User: What surface does this three-helix minibinder cover on its target, a bacteriocin immunity protein from Intestinibaculum porci?

Target: MNRKKSVFSFLNQVLDDQSLNPQEYTVIKKCADEIEQGTDINRALLTLKATLSALSVKQELSPSGLSCLSEISRREPSTSVSSMWNFMMKKKKD

Starting binder: SLEEAREWMAILGLNGEEALPLFQKLIDSYEKRLKRSGGEIADQLRIVIADLKSMYRYVEEILN

This is the structural model for those sequences.
């Protein structure tokens, strides 16, 4: 399965879970909509990761919200080798 | 990655001086929750904490 379909399917499963609070639902739904509309998946998921984390400053994430955040963090870790490689290539050109 | 860290700060409207305290507060909060958690929730928290610590280091590199 391609990555776009896999991520979209996952987000819709989270939205169907009904354990989300309204703020979590809004943020996750926006991400799913952006991906459907053609937004770059890496950017959409990075935005979701950042906004879910910001929500958790105010209150603990629900079990479903935490599960979503952990899965995204597992799929898109901050230490991705390809991201490190692209950074190193840009630094050399400078 | 450093690029991801810069985008995080941009998305949240944070400068670097605001970002490090936010990441530390999040890490502390999640570690506190981890102490009283088990099973799948604890596994999920460990993944989130590890990612936040990586982002903290990238933000720290940007500032230093």
């Amino acid at each position: 399965m391609n990555r776009k379909k896999s991520v979209f399917s996952f987000l819709n499963q989270v939205l169907d879970d009904q354990s989300l609070n309204p703020q979590e639902y809004t943020v996750i739904k926006k991400c799913a909509d952006e991906i459907e509309q053609g937004t770059d998946i890496n950017r959409a998921l990075l935005t979701l990761k950042a906004t879910l984390s910001a929500l958790s400053v105010k209150q603990e994430l629900s079990p479903s919200g935490l599960s979503c955040l952990s899965e995204i963090s597992r799929r898109e870790p901050s230490t991705s080798v390809s991201s490190m490689w692209n950074f190193m290539m840009k630094k050399k050109k400078d | 990655s450093l690029e991801e860290a810069r985008e995080w700060m941009a998305i949240l409207g944070l400068n670097g001086e605001e970002a490090l305290p936010l990441f530390q507060k999040l890490i502390d909060s999640y570690e506190k929750r981890l102490k009283r958690s088990g099973g799948e929730i604890a596994d999920q928290l460990r993944i989130v904490i590890a990612d936040l610590k990586s982002m903290y280091r990238y933000v720290e590199e940007i500032l230093n």

Expert: It covers a mostly helical face. Binder helices 1 and 2 lie along the target's stretch from L46 to V57, with salt bridges to R43 and E60 at either end. Helix 3 meets target L66 through R74, along with K49 and loop residue S78. All structures and binding outcomes here are predictions, with no measured affinities behind them.

User: What happens in trial 1, with binder mutations W8F, I11A and R33E?

Expert: Predicted affinity is essentially unchanged, so the starting design stays. In helix 1, F8 keeps tryptophan's contacts with target L46 and A50 but loses K49 and S53, while A11 lets go of target L46 and T47. In helix 2, E33 gives up the salt bridge to target E60. The binder repositions and seems to tolerate these losses.

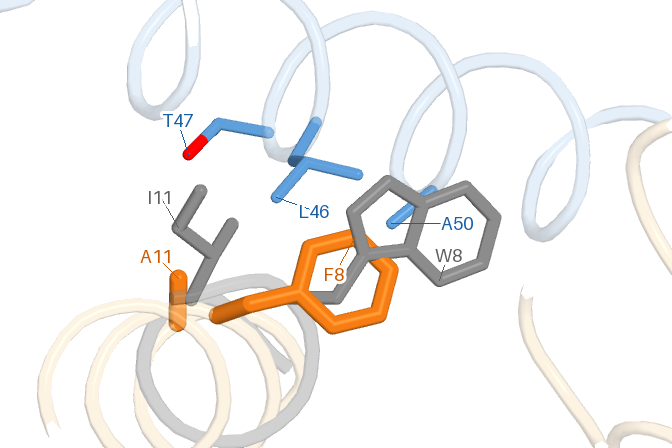
W8F and I11A near target L46, T47 and A50, with the old binder overlaid on the new pose, old side chains gray, new ones orange and target residues blue. These views use one predicted model apiece and draw its polar contacts as dashes; the text follows the consensus of the predictions, so the two can differ.

User: Trial 2 pairs I11A with L22F. What follows?

Expert: The predicted effect is neutral, and neither is kept. Alanine retains target T47 but loses L46, while the larger F22 in helix 2 reaches target A54 as well as V57. A loss and a gain may cancel, or both may be minor.

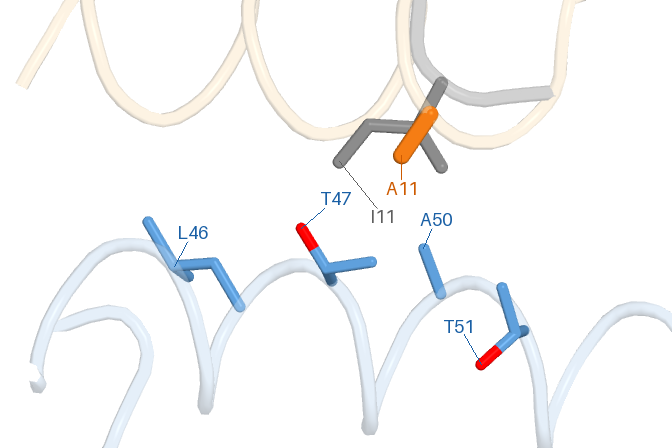
I11A beside target L46, T47, A50 and T51.

User: And S1A, E4R and R33D in trial 3?

Expert: They are computed to be strongly unfavorable and are dropped. No reliable binding arrangement emerges. Originally, binder S1 grazes target S78, E4 rests against target L46, and R33 pairs with target E60. Aspartate could repel E60, but glutamate was tolerated at position 33 in trial 1, so charge alone is a poor explanation.

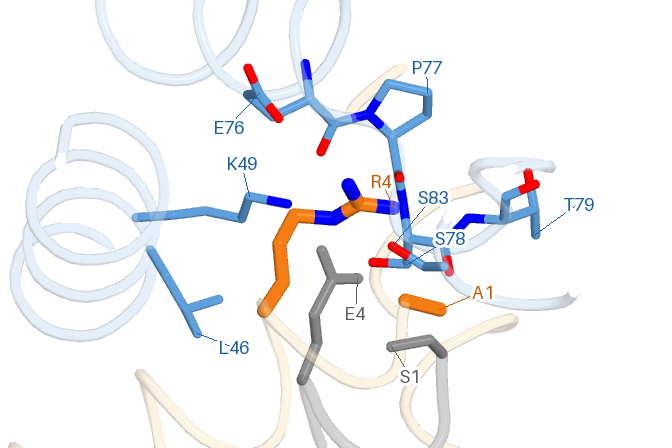
E4R and S1A overlaid on the earlier pose, near target L46, K49 and S78.

User: How do L22F and R36K fare in trial 4?

Expert: Predicted affinity holds level, and the starting design remains. F22 again adds target A54. In helix 2, lysine preserves the charge of R36 but not its salt bridge to target E60, suggesting that this pairing is dispensable here.

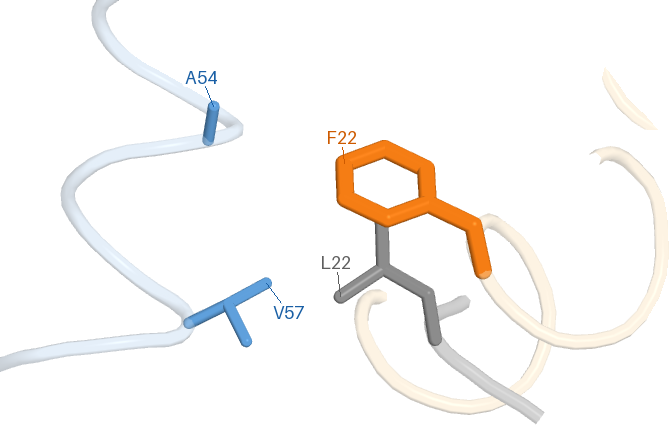
L22F beside target A54 and V57.

User: Trial 5 changes helix 2 with Y30L, R33H and R36K. What is the result?

Expert: The set is expected neither to help nor to hurt, and is not kept. L30 trades tyrosine's hydrogen bond to target S56 for nonpolar contact with V57. H33 only brushes target S56 and Q59, and both bridges to E60 disappear. As the binder moves, helix 1 also loses some contact with target L46.

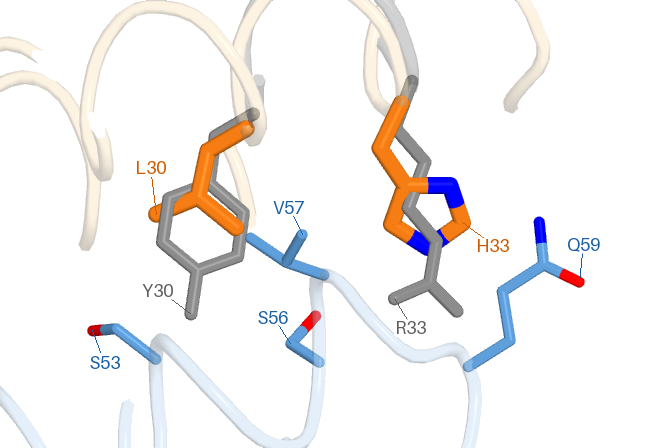
R33H and Y30L near target S56, V57 and Q59, with the old binder overlaid on the new pose.

User: What about L22F, V48L and A50I in trial 6?

Expert: Predicted affinity rises, making this the best design so far. F22 spans target A54 and V57, and the binder settles differently. In helix 3, L48 meets target L69 and S70 as valine did, perhaps filling the space better. Binder position 50 makes no lasting target contact before or after. Since L22F appeared in two neutral trials, the helix 3 mutations may matter, but neither is isolated.

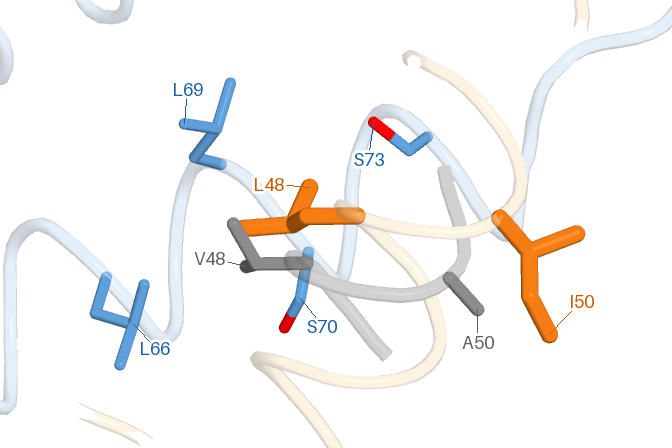
V48L and A50I with target L66, L69, S70 and S73.

User: Building on that, what do S1I and R36E do in trial 7?

Expert: They are expected to hurt and are discarded. I1 loses serine's faint contact with target V81. E36 cannot pair with target E60, and binder R33 loses its bridge too as the pose changes. Both bridges vanished harmlessly in trial 5, so their loss seems insufficient as an explanation.

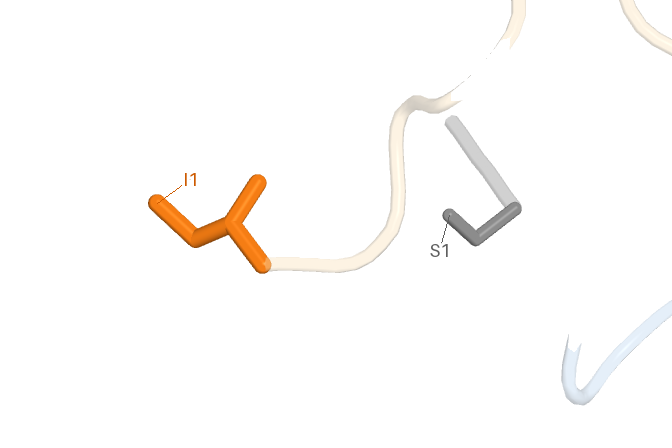
S1I with the old binder overlaid on the new pose and no target residue close enough to draw.

User: Trial 8 combines S1D, L12F and R36K. How does it compare?

Expert: The combination is predicted to destabilize the complex severely and is dropped. No dependable pose is left to inspect. R36K was tolerated earlier, and binder S1 only skims target V81. Binder L12, in helix 1, sits against target A50, where a bulky ring might not fit, though that is an inference.

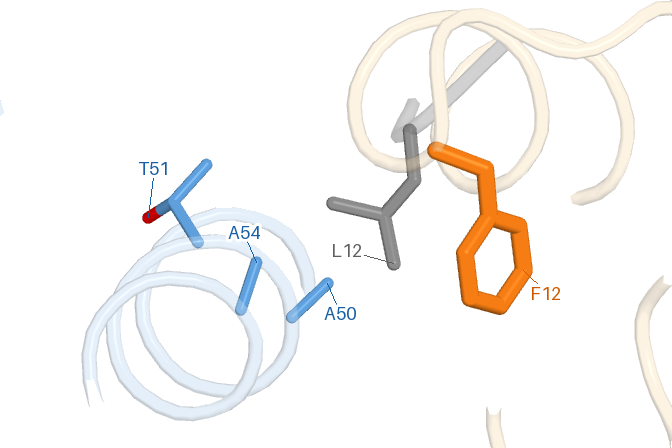
L12F overlaid on the earlier pose, near target A50, T51 and A54.

User: And L2A with K25E in trial 9?

Expert: Predicted affinity hardly moves, so the trial 6 design stays. Binder position 2 remains off the interface. In helix 2, E25 touches target V57 as lysine did, suggesting that the side chain's carbon stem matters more than its charge.

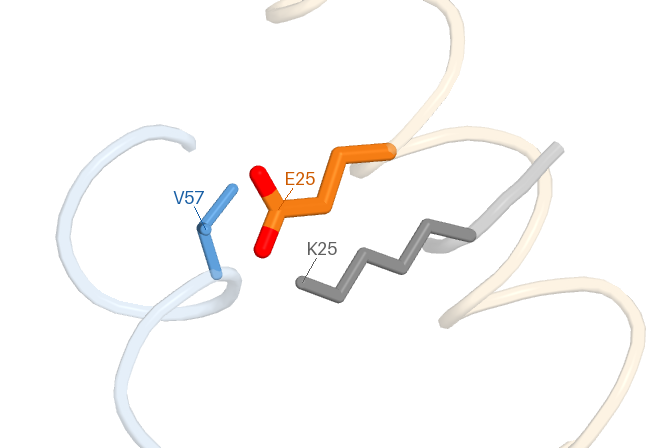
K25E beside target V57.

User: Trial 10 brings W8F, Y30W and L52F. What changes?

Expert: These are computed to be favorable, and all carry forward. F8 holds target L46, K49 and A50 but releases S53. In helix 3, F52 now reaches target K49 and S53, where leucine made no stable contact. W30 keeps the hydrogen bond to target S56 and adds L69. In the adjusted pose, binder D51 also gains a hydrogen bond to target S73. The rings plausibly cover this face better together, though their shares are unknown.

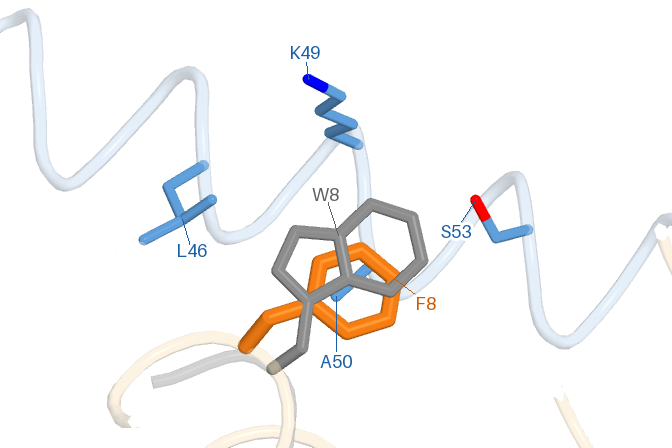
W8F beside target L46, K49, A50 and S53.

User: What comes of L14M and R33E in trial 11?

Expert: The predicted effect is positive, giving a new best design so far. Binder position 14, in a loop, stays clear of the target. E33 loses the salt bridge to target E60 and the hydrogen bond to the L61 backbone, and binder R36 loses its bridge too. The contacts do not explain the gain, but they suggest E60 needs no partner.

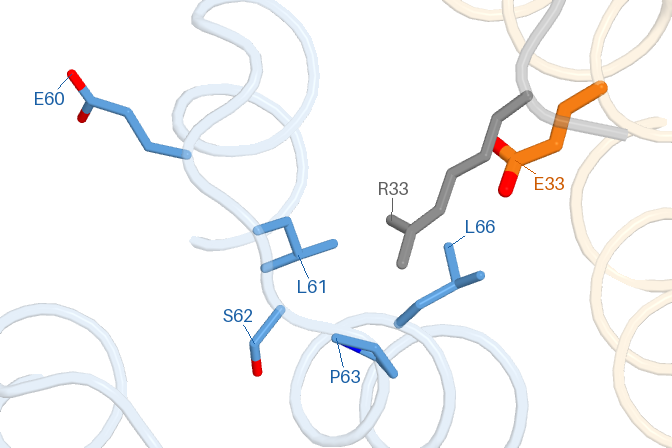
R33E near target E60, L61 and L66.

User: How about F8M, L12R and K25N in trial 12?

Expert: Predicted affinity falls sharply, and none is kept. M8 retains the ring's target partners, but R12 only grazes target A50 and A54, and N25 nearly loses V57. Charged or short polar side chains probably cover these nonpolar spots poorly.

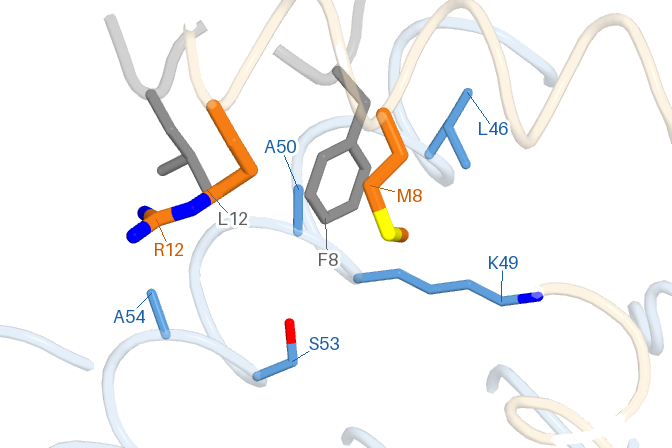
F8M and L12R with target L46, K49, A50, S53 and A54.

User: Trial 13 alters helix 3 with L45K and D51N. What happens?

Expert: The pair is computed to be unfavorable and is set aside. K45 still touches target L66 and gains a salt bridge to E60. Neutral N51 replaces the salt bridge to target K49 with a hydrogen bond, loses its bonds to S73 and S78, and touches V81. The binder moves, and the new bridge apparently cannot make up for the lost polar network.

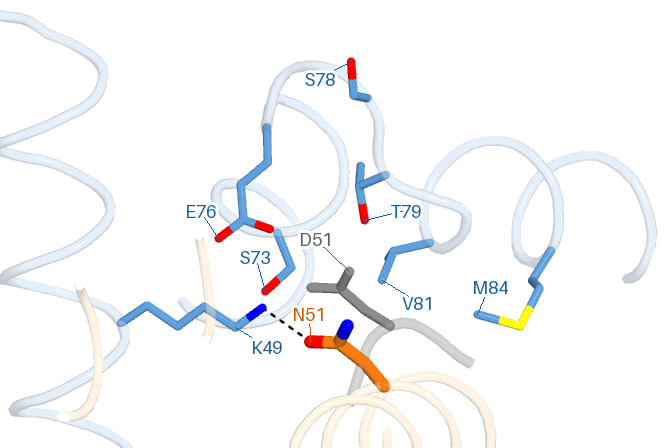
D51N among target K49, S73, S78 and V81.

User: And E7F, I11M and L26Q in trial 14?

Expert: They are expected to hurt badly, so the trial 11 design stays. F7 moves from target L46 to R43, and M11 keeps L46 and adds R43 but loses T47 and A50. In helix 2, Q26 retains only target S53, where leucine also covered S56 and V57. With binder F8 slipping off target K49 and A50, the central nonpolar packing appears to loosen.

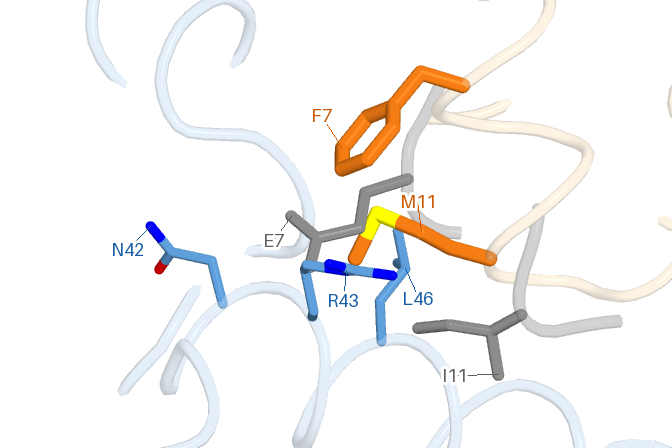
I11M and E7F near target N42, R43 and L46, with the old binder overlaid on the new pose.

User: What do L2S and Y58D do in trial 15?

Expert: They are predicted to stabilize the complex, and both join the best design so far. Position 2 still lies away from the target. In helix 3, D58 only brushes target S78, whereas tyrosine bonded to its backbone and leaned on T79. Contacts are lost, so they do not account for the improvement.

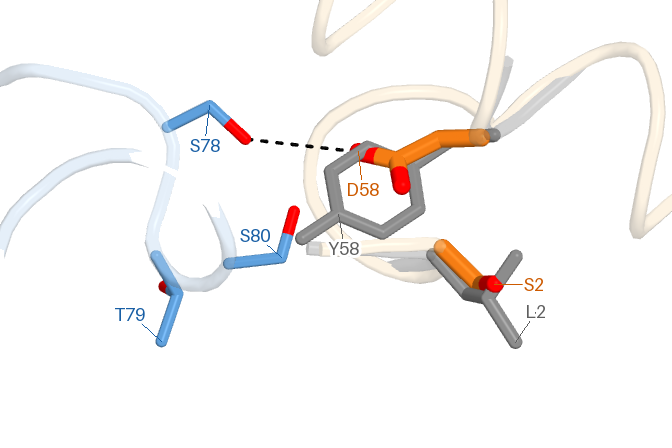
Y58D and L2S with target S78, T79 and S80.

User: Trial 16 tries F8E, L12N and L26H. What is the outcome?

Expert: The predicted effect is strongly negative, and the mutations are dropped. E8 and N12 leave the patch formed by target L46, K49 and A50. H26 still meets target S53 and V57, exchanging S56 for A54, in an altered pose. Burying polar groups costs them their contact with water, which may explain the retreat of helix 1.

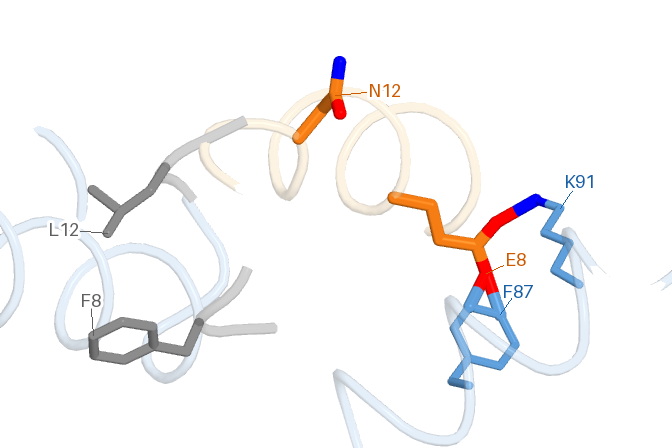
F8E and L12N near target F87 and K91, with the old binder overlaid on the new pose.

User: What about F22K, L48Q and R57M in trial 17?

Expert: Predicted affinity falls steeply, leaving the trial 15 design in place. K22 only skims target V57, where phenylalanine covered S53, A54 and V57. Q48 loses leucine's snug contact with target L66, L69 and S70. Binder position 57 stays off the interface, so the two polar replacements are the likelier cause.

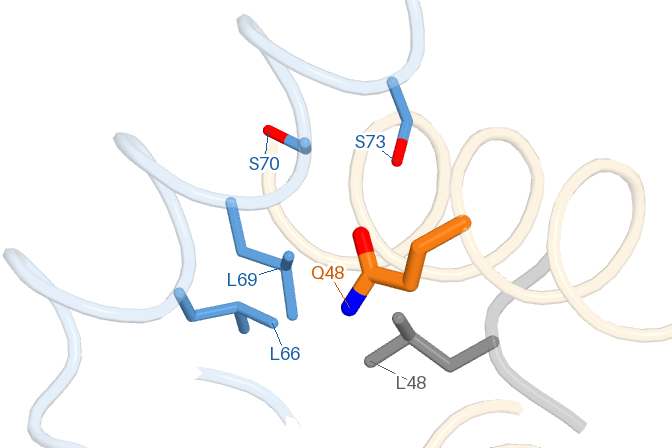
L48Q beside target L66, L69, S70 and S73.

User: And F8M, L45Q and D51Y in trial 18?

Expert: They are computed to be highly unfavorable and are not kept. M8 again preserves its target partners, while Q45 almost loses target L66. Y51 lies against target K49, S73 and V81 but forms neither aspartate's salt bridge nor its hydrogen bonds. As in trial 13, positions 45 and 51 change together, so their effects cannot be separated.

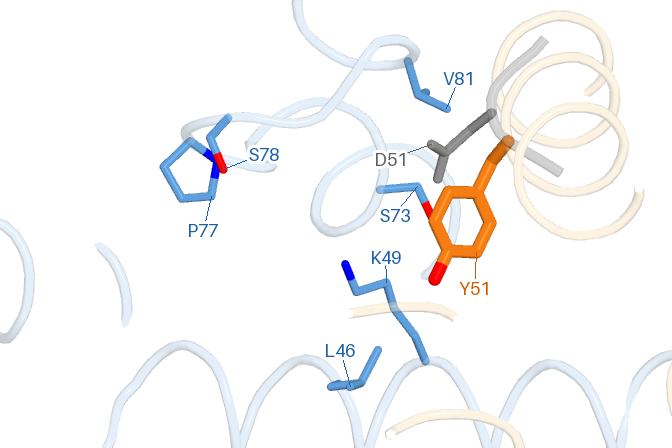
D51Y among target K49, S73, S78 and V81.

User: Which design is best overall?

Expert: The trial 15 design, which is predicted to bind far better than the start and has a confidently modelled interface. It carries L2S, W8F, L14M, L22F, Y30W, R33E, V48L, A50I, L52F and Y58D.

Final binder: SSEEAREFMAILGMNGEEALPFFQKLIDSWEKELKRSGGEIADQLRILIIDFKSMYRDVEEILN

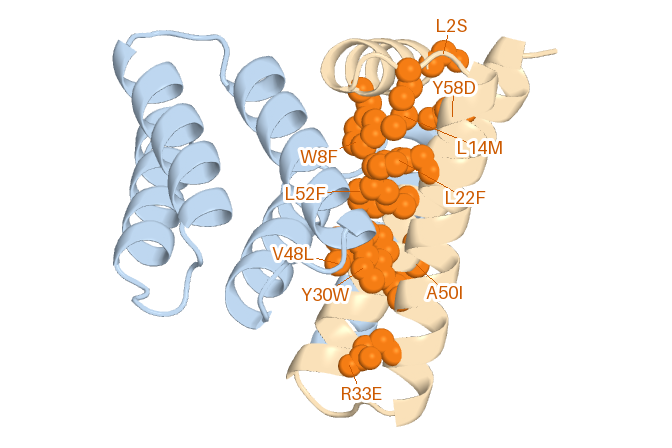
The final complex, with the target pale blue, the binder pale orange and side chains that differ from the start as orange spheres.

User: What does this target want from a binder?

Expert: The predictions favor broad nonpolar coverage with a few well-placed polar groups, although every trial combines mutations, so individual roles are inferred. Binder F8, I11 and L12 cover the target around L46 and A50. Binder F22, L26 and F52 cover target S53 and its neighbors, and binder L45 and L48 lie against the target's L66 to S70 stretch. W30 offers both a ring for target L69 and a hydrogen bond to S56. At binder position 51, the predictions favor a small acidic side chain that pairs with target K49 and bonds to S73 and S78.

Salt bridges to target E60 and a ring at binder position 58 appear dispensable. The predictions argue against polar or charged replacements at binder positions 8, 12, 22, 26, 45 and 48, against losing the aspartate at 51, and, more tentatively, against extra bulk at 12.